Design review of a nanobody against RsfS

The target is ribosomal silencing factor RsfS from Candidatus Kinetoplastibacterium: MCIDKLQQNIIEILEDLKSQDIVILDTKSNTILFDKMIITTSSSNRHGRAIATNLYKTKNKLNKSIKIEGVENGDWIIVDLEDIVVHIMQKDYRDLYDLESLWNK

The starting binder is a 121-residue nanobody: DVQLQESGGGSVQAGGSLTLSCTASGLIYPNTITGWYRQAPGKERELIATISSEGTPKYKDSVQGRFIITRDNTGDNTKSTVTLQMNRLKPEDTAVYYCNTFNATEGTMTWGQGTRVTVSS

Predicted starting complex, target first:
Amino acid sequence: MCIDKLQQNIIEILEDLKSQDIVILDTKSNTILFDKMIITTSSSNRHGRAIATNLYKTKNKLNKSIKIEGVENGDWIIVDLEDIVVHIMQKDYRDLYDLESLWNK
Amino acid sequence: DVQLQESGGGSVQAGGSLTLSCTASGLIYPNTITGWYRQAPGKERELIATISSEGTPKYKDSVQGRFIITRDNTGDNTKSTVTLQMNRLKPEDTAVYYCNTFNATEGTMTWGQGTRVTVSS
């Protein structure tokens, strides 16, 4: 599956589950481990876990291995889909870590 | 891999100061962010401050103006120290303090073991 299709599938899930402020960053110039980072805001720990669960359920369709970190706590969940890494963050976590500034310099 | 070592915890009276340190060692990783968290008795762990690899700090409102996070990298990129200077400490600052490092290049997070801070009234 090409990365554009993977990205489209991820974005559809994020939008269907009403996550906020979806940002897509091209990371190829900064790392060889993945090509894109997607950052989105969850409204609660439960909402973040629901998004992560739906991404996990699509792994066979996406034909990718999936690693998930932070799902137990739920404030910041990292879903590693090999070519794309998805960050699902509550607002205060997103503001303090400010991941977007790492890639825009 | 990155390994984290926290130090500087202890007991202090209200109004006092403590300095915590978090030393990271391991492979060189561009684009790292170090965060300090705390877990008070009976409460969930909370993120209180972060610092970027370039030294840009950010703070949660509850510690803004009292806590100062700084970083000092050694002459090579395999070791760095992040410091949390905690001033005007209050009994509600009593907690176990944890540092963590997020490696944006690998998409991974590493945690320290924690250091206890007790503030007596």

Residues are numbered sequentially along each chain, without an antibody scheme. The site includes the target's mostly helical stretch from D92 to L102, followed by W103 and K105. Nearby lie a strand surface bearing W76, I78, D80, V85 and H87, and a loop bearing N30, T31, L33 and F34.

At the start, binder I33, Y37, L47, T50 and N100 surround target Y97, and binder K58 pairs with target D98. In CDR3, F102 lies against target W76, I78, H87 and L99. Below, target residues are marked as such, and all others belong to the binder. Every structure and every effect on binding is computed from a predicted interface, and none is measured.

1. Carrying I33L+E54I+A104I, the binder is predicted to engage the target far more weakly than the starting design, which remains the current lead. Before mutation, I33 in CDR1 rests against target Y97 and L102, A104 in CDR3 meets target W103, and E54 in CDR2 grazes target K105. The variant cannot be placed reliably on the target. A changed shape at 33 or added bulk at 104 may spoil the fit, but the effects cannot be separated.

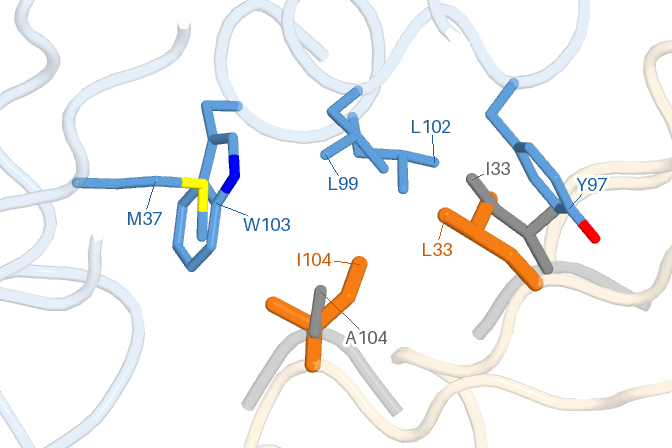
I33L and A104I are shown near target Y97, L102 and W103, with old side chains in gray, new ones in orange and target residues in blue. Dashes in these pictures mark polar contacts in a single prediction; the text goes by what most predictions agree on, which may be fewer bonds.

2. N31D is expected to leave binding about as it is. N31 in CDR1 only brushes target N30 and L102, and aspartate keeps the first of these touches, while M109 gains contact with target I78. This peripheral position seems to accept a negative charge without profiting from it, and the mutation is not kept.

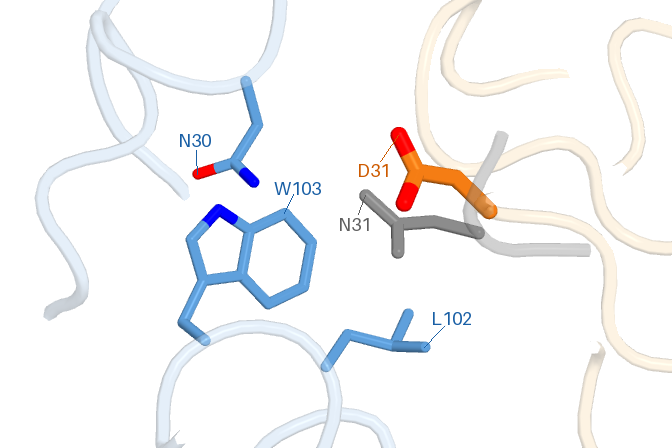
N31D is shown with target N30, L102 and W103.

3. Given E54P+F102M+A104D, the variant is expected to fall far short of the current lead in binding. No dependable complex emerges, so only the old contacts offer clues. Methionine removes the ring lying among target W76, I78, H87 and L99, aspartate brings charge beside target W103, and proline restricts the CDR2 backbone. Any of these could contribute.

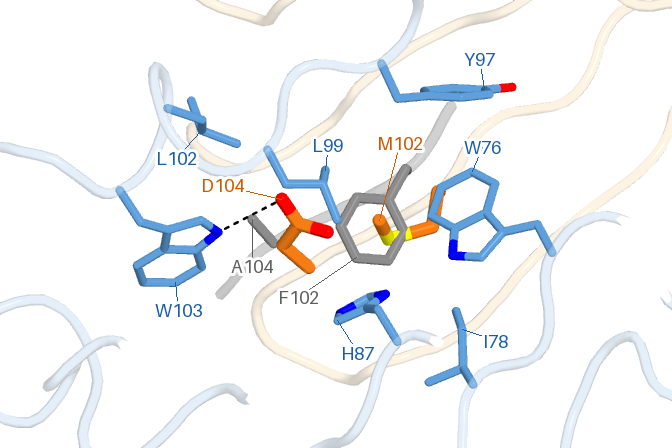
F102M and A104D are shown with target W76, I78, H87, L99 and W103.

4. N31M+T50S+F102H makes predicted binding far weaker, and the binder's placement becomes uncertain. In the current lead, T50 in CDR2 hydrogen-bonds to the backbone of target L96 and nestles against target L96 and Y97. Serine lacks its methyl group, while histidine puts a more polar ring in the largely hydrophobic site of F102. Lost nonpolar contact is a plausible cause, though N31M may also play a part.

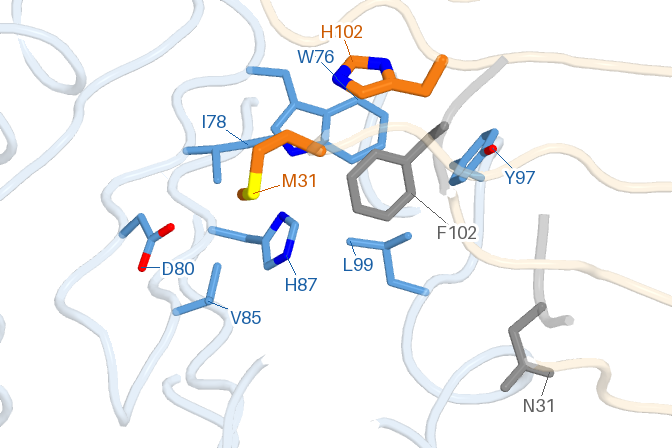
F102H and N31M are shown with target residues including W76, I78, H87 and L99.

5. Carrying T105S, the binder forms a modelled interaction that roughly matches that of the current lead. This CDR3 residue hydrogen-bonds to target T31 through its own backbone, and serine does the same, which probably explains why the methyl group is dispensable. The lead keeps T105.

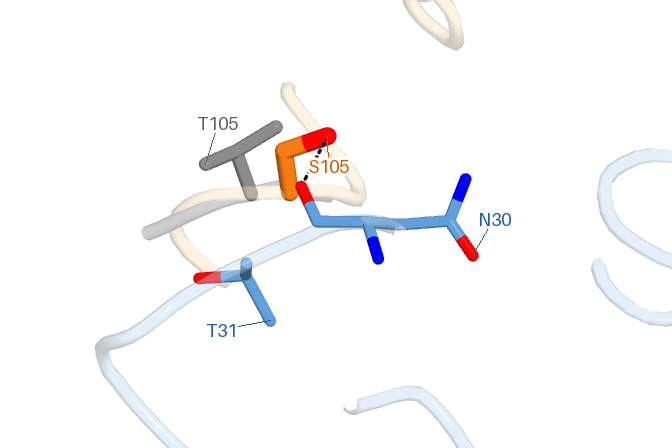
T105S is shown beside target N30 and T31.

6. S53D is expected to improve binding. S53 in CDR2 has no steady partner, whereas aspartate forms a salt bridge with target K105, and neighbouring E54 settles against the same lysine. An acidic patch on this loop appears to suit the positive charge at the end of the target chain. S53D is carried forward in the new lead.

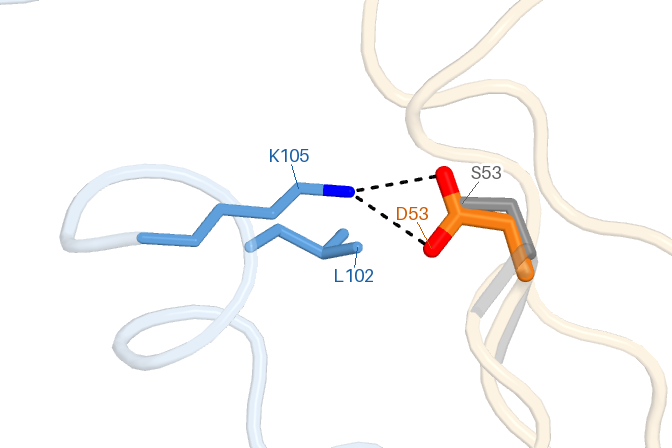
S53D is shown with target L102 and K105.

7. Given I33T+Y59R+E106Y, the variant is expected to bind far less well than the current lead. Threonine at 33 still meets target Y97 but loses target L102. The other positions keep their contacts, with 59 skimming target L96 and 106 lying against target L33. The smaller, more polar residue at 33 is therefore the likeliest culprit, although it is not tested alone. A new salt bridge from K60 to target D92 does not make up the loss.

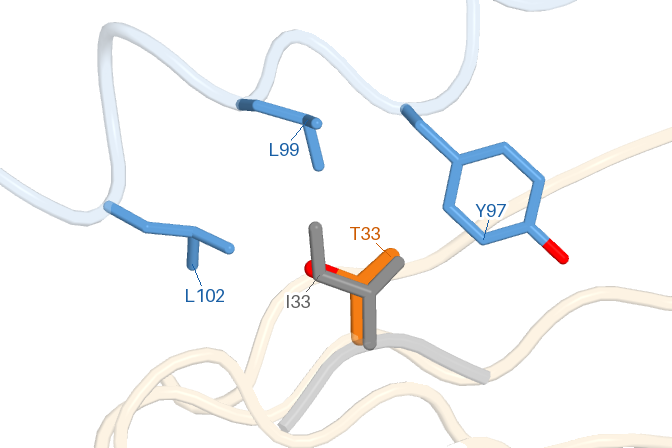
I33T is shown with target Y97, L99 and L102.

8. I33D+K58L+A104L makes computed binding far weaker and leaves no trustworthy arrangement of the two proteins. Aspartate places a charge where isoleucine touched target Y97 and L102, leucine at 58 in CDR2 cannot form the salt bridge to target D98, and leucine at 104 needs more room beside target W103. Each is a possible cost.

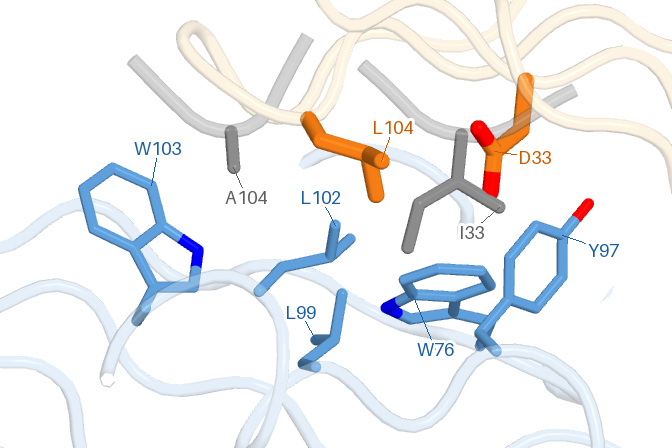
A104L and I33D are shown with target Y97, L99, L102 and W103.

9. Carrying K58R, the binder is predicted to hold the target about as well as the current lead does. Like lysine, arginine lies along target L96 and D98 and pairs with the aspartate's charge. Either long, basic side chain seems to serve, and K58 stays.

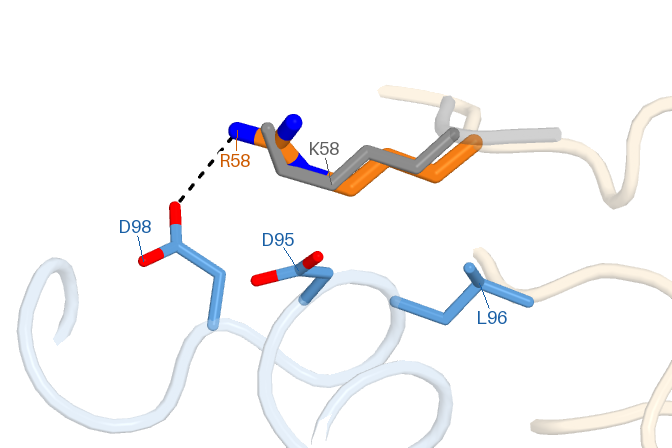
K58R is shown with target D95, L96 and D98.

10. D53R is expected to weaken binding. The salt bridge from 53 to target K105 disappears, arginine finds no steady partner, and E54 no longer rests against that lysine, although K60 gains a pairing with target D92. Aspartate thus outperforms both serine and arginine here, which supports charge complementarity as the reason. D53 stays.

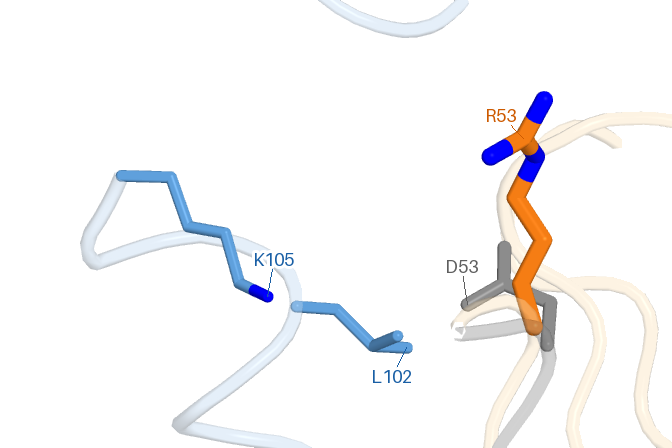
D53R is shown with target L102 and K105.

11. Given I33L+T50I+Y59F, the variant is expected to trail the current lead in binding by a wide margin. Leucine at 33 keeps target Y97 but loses target L102, suggesting that shape matters as well as hydrophobicity. Isoleucine at 50 preserves the nonpolar contacts but has no hydroxyl for the backbone of target L96. Position 59 remains marginal, and K60 again pairs with target D92. The losses at 33 and 50 may both contribute.

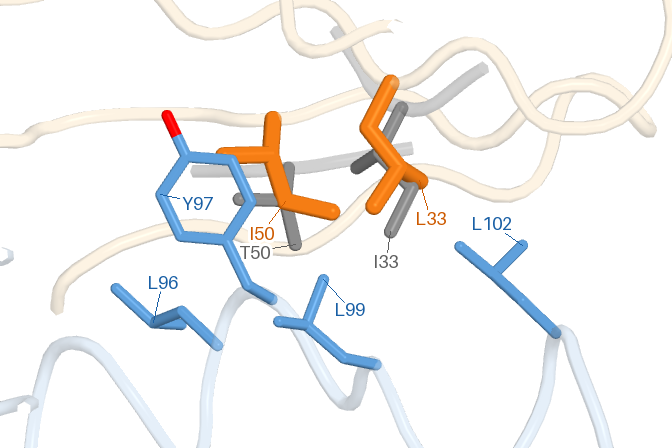
I33L and T50I are shown with target L96, Y97, L99 and L102.

12. N31L+I33F+K58D makes predicted binding far weaker, with no reliable complex to inspect. Leucine cannot supply a side-chain hydrogen bond at 31, where the current lead bonds to target K105. Phenylalanine may be too large for the space by target Y97 and L102, and aspartate at 58 would face a like charge in target D98.

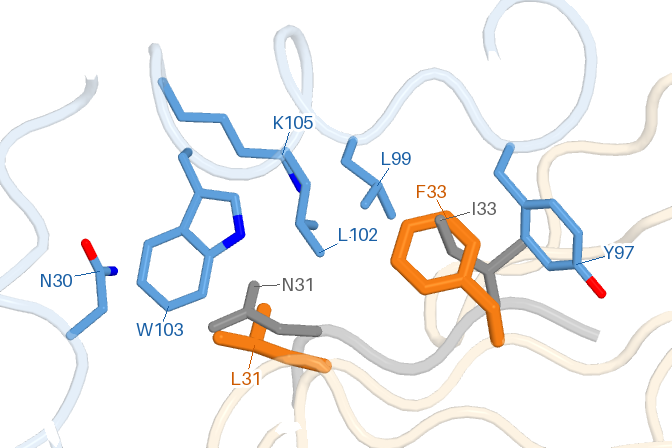
I33F and N31L are shown with target N30, Y97, L102 and K105.

13. Carrying E54D+N100W+M109V, the binder forms a computed interaction about equal to that of the current lead. The shorter acid at 54 loses target K105. In CDR3, tryptophan at 100 trades a hydrogen bond to target Y97 for packing against target W76 and Y97, and valine at 109 touches target I78 as well as W76. Framework R45 gains target N73 and D75, and K60 gains target Y93, but I33 and T50 ease away from target Y97, as Y37 does from target Y93. Gains and losses appear to cancel, and the set is not kept.

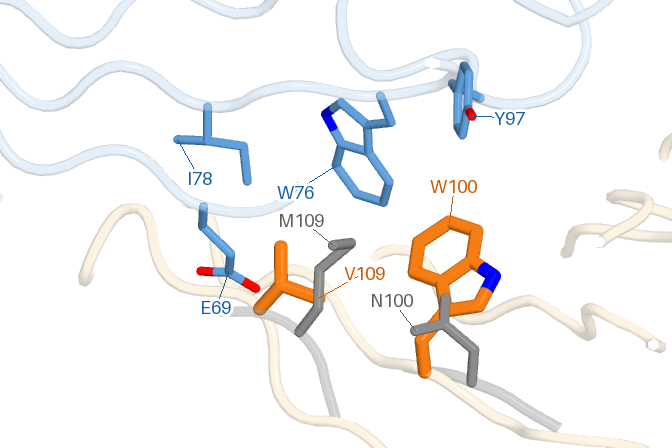
M109V and N100W are shown with target E69, W76, I78 and Y97.

14. T50S is expected to weaken binding greatly. Serine retains the hydrogen bond to the backbone of target L96 but loses the close fit against target L96 and Y97. Because this mutation comes alone, it points to threonine's methyl group as an important part of the interface. The same loss could account for much of trial 4.

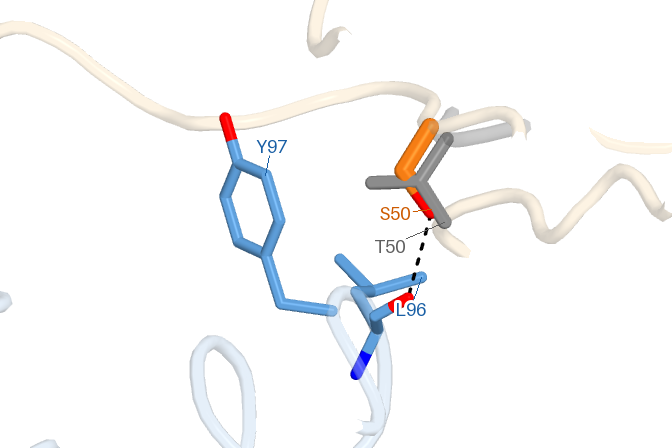
T50S is shown with target L96 and Y97.

15. Given G107L, the variant is expected to surpass the current lead in binding. Glycine in CDR3 hardly reaches target I78, while leucine extends onto target D80 and V85. The loop gives up other contacts: A104 with target W103, T105's hydrogen bond to target T31, and E106 with target L33. Covering the strand surface appears to be worth more than these, and G107L joins S53D in the lead.

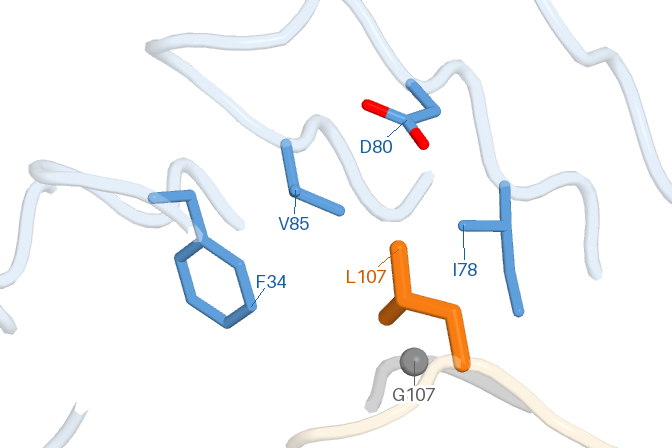
G107L is shown with target F34, I78, D80 and V85.

16. T105I makes modelled binding little different. In the current lead, T105 only skims target T31, L33, F34 and W103, and isoleucine is just as loosely engaged. N31 gains a hydrogen bond to the backbone of target L102 without a clear benefit. The lead is unchanged.

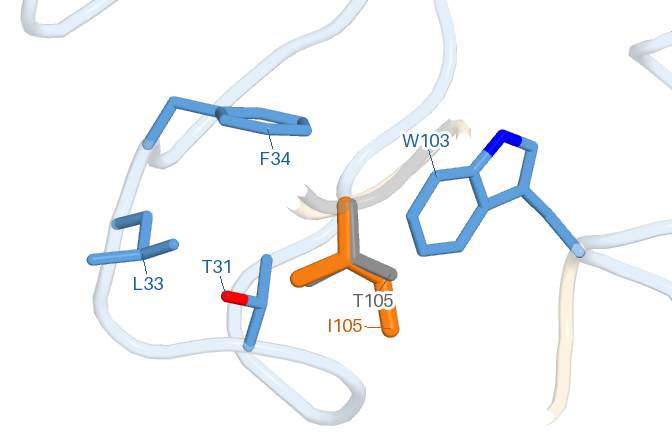
T105I is shown with target T31, L33, F34 and W103.

17. Carrying I33V+S52N+T105I, the binder is predicted to bind more strongly than the current lead. Valine at 33 keeps both target Y97 and L102, asparagine at 52 in CDR2 comes within light reach of target S101 and L102, and isoleucine at 105 now sits against target T31 and W103. A104 regains target W103, N31 bonds to the backbone of target L102, and Y37 meets target E72, although K58 loses its salt bridge. Since T105I alone is neutral, the gain seems to need one or both companions, perhaps to let CDR3 settle closer. All three are carried forward.

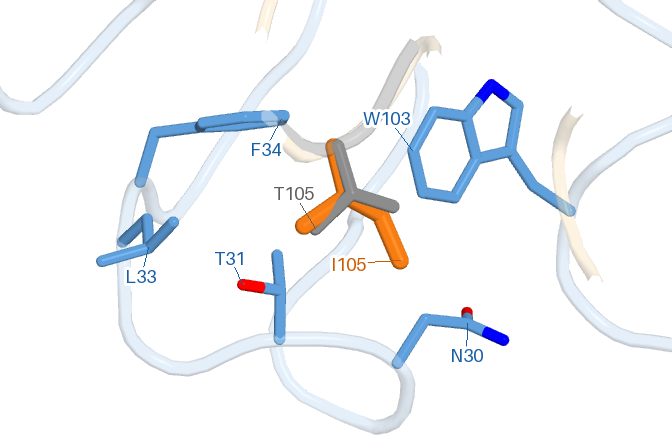
T105I is shown with target N30, T31, L33, F34 and W103.

18. M109D is expected to leave binding essentially unchanged. Methionine lies against target V71 and W76, whereas aspartate has no lasting contact. Y37 also loses target E72, but N52 gains a hydrogen bond to target S101 and L107 reaches target I78. Either these gains compensate or M109 contributes little. The mutation is not kept.

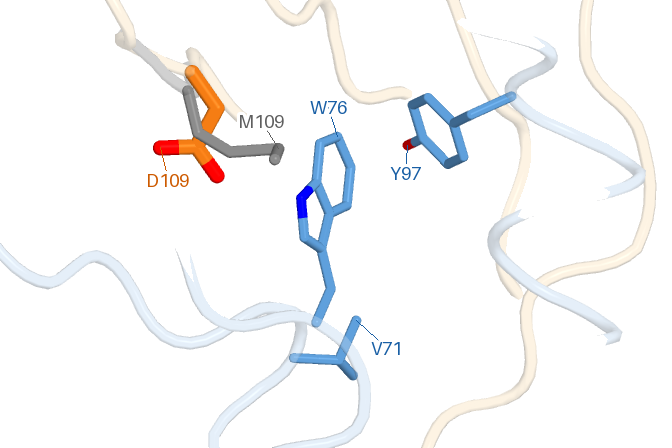
M109D is shown with target V71, W76 and Y97.

19. Given N31H, the variant is expected to roughly equal the current lead in binding. Histidine preserves the hydrogen bond to the backbone of target L102 and adds contact with target N30, L102 and W103, while L107 picks up target I78. The contacts do not explain why no benefit follows. N31 stays.

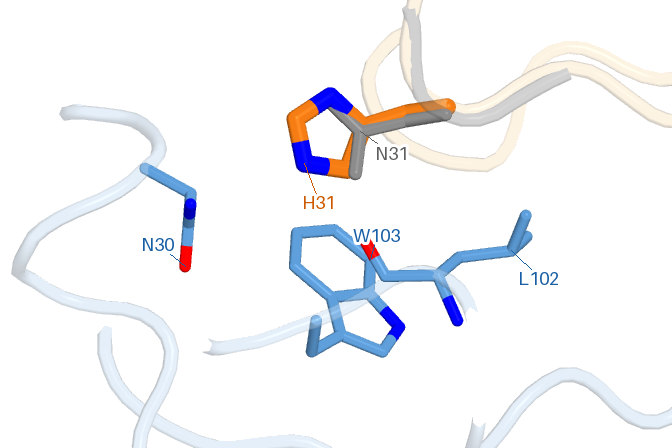
N31H is shown with target N30, L102 and W103.

The best design comes from trial 17 and carries I33V+S52N+S53D+T105I+G107L. Its interface is modelled with confidence, and it is predicted to bind far better than the start. Its sequence is: DVQLQESGGGSVQAGGSLTLSCTASGLIYPNTVTGWYRQAPGKERELIATINDEGTPKYKDSVQGRFIITRDNTGDNTKSTVTLQMNRLKPEDTAVYYCNTFNAIELTMTWGQGTRVTVSS

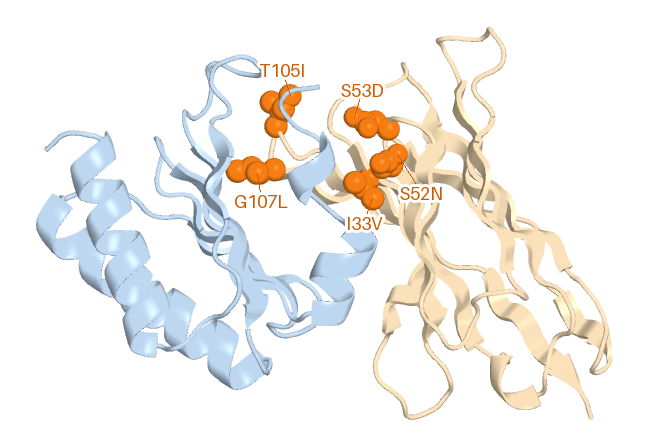
The whole final complex is shown with the target in pale blue, the binder in pale orange and the side chains that differ from the start as orange spheres.

The predictions favor a close fit around target Y93, L96, Y97 and L102, supplied by binder positions 33, 37, 47 and 50. Threonine at 50 has the clearest support, offering both a hydroxyl and a methyl group. At 33, the nonpolar, beta-branched isoleucine and valine reach both target Y97 and L102. Every variant with leucine, threonine, aspartate or phenylalanine there fares far worse, though always alongside other mutations. Y37 and L47 are never varied, so their role rests on contacts alone.

In CDR3, the predictions favor leucine at 107 on the target's strands and, in combination with V33 and N52, isoleucine at 105 against target W103. Aromatic F102 and small A104 are prudent to keep, although their replacements appear only in combinations. At the edge, an acid at 53 is preferred opposite target K105, and either lysine or arginine serves at 58, while 31 and 109 tolerate some change. The changes to avoid are trimming T50 to serine, placing a positive charge at 53 and, less certainly, adding polarity or bulk at 33.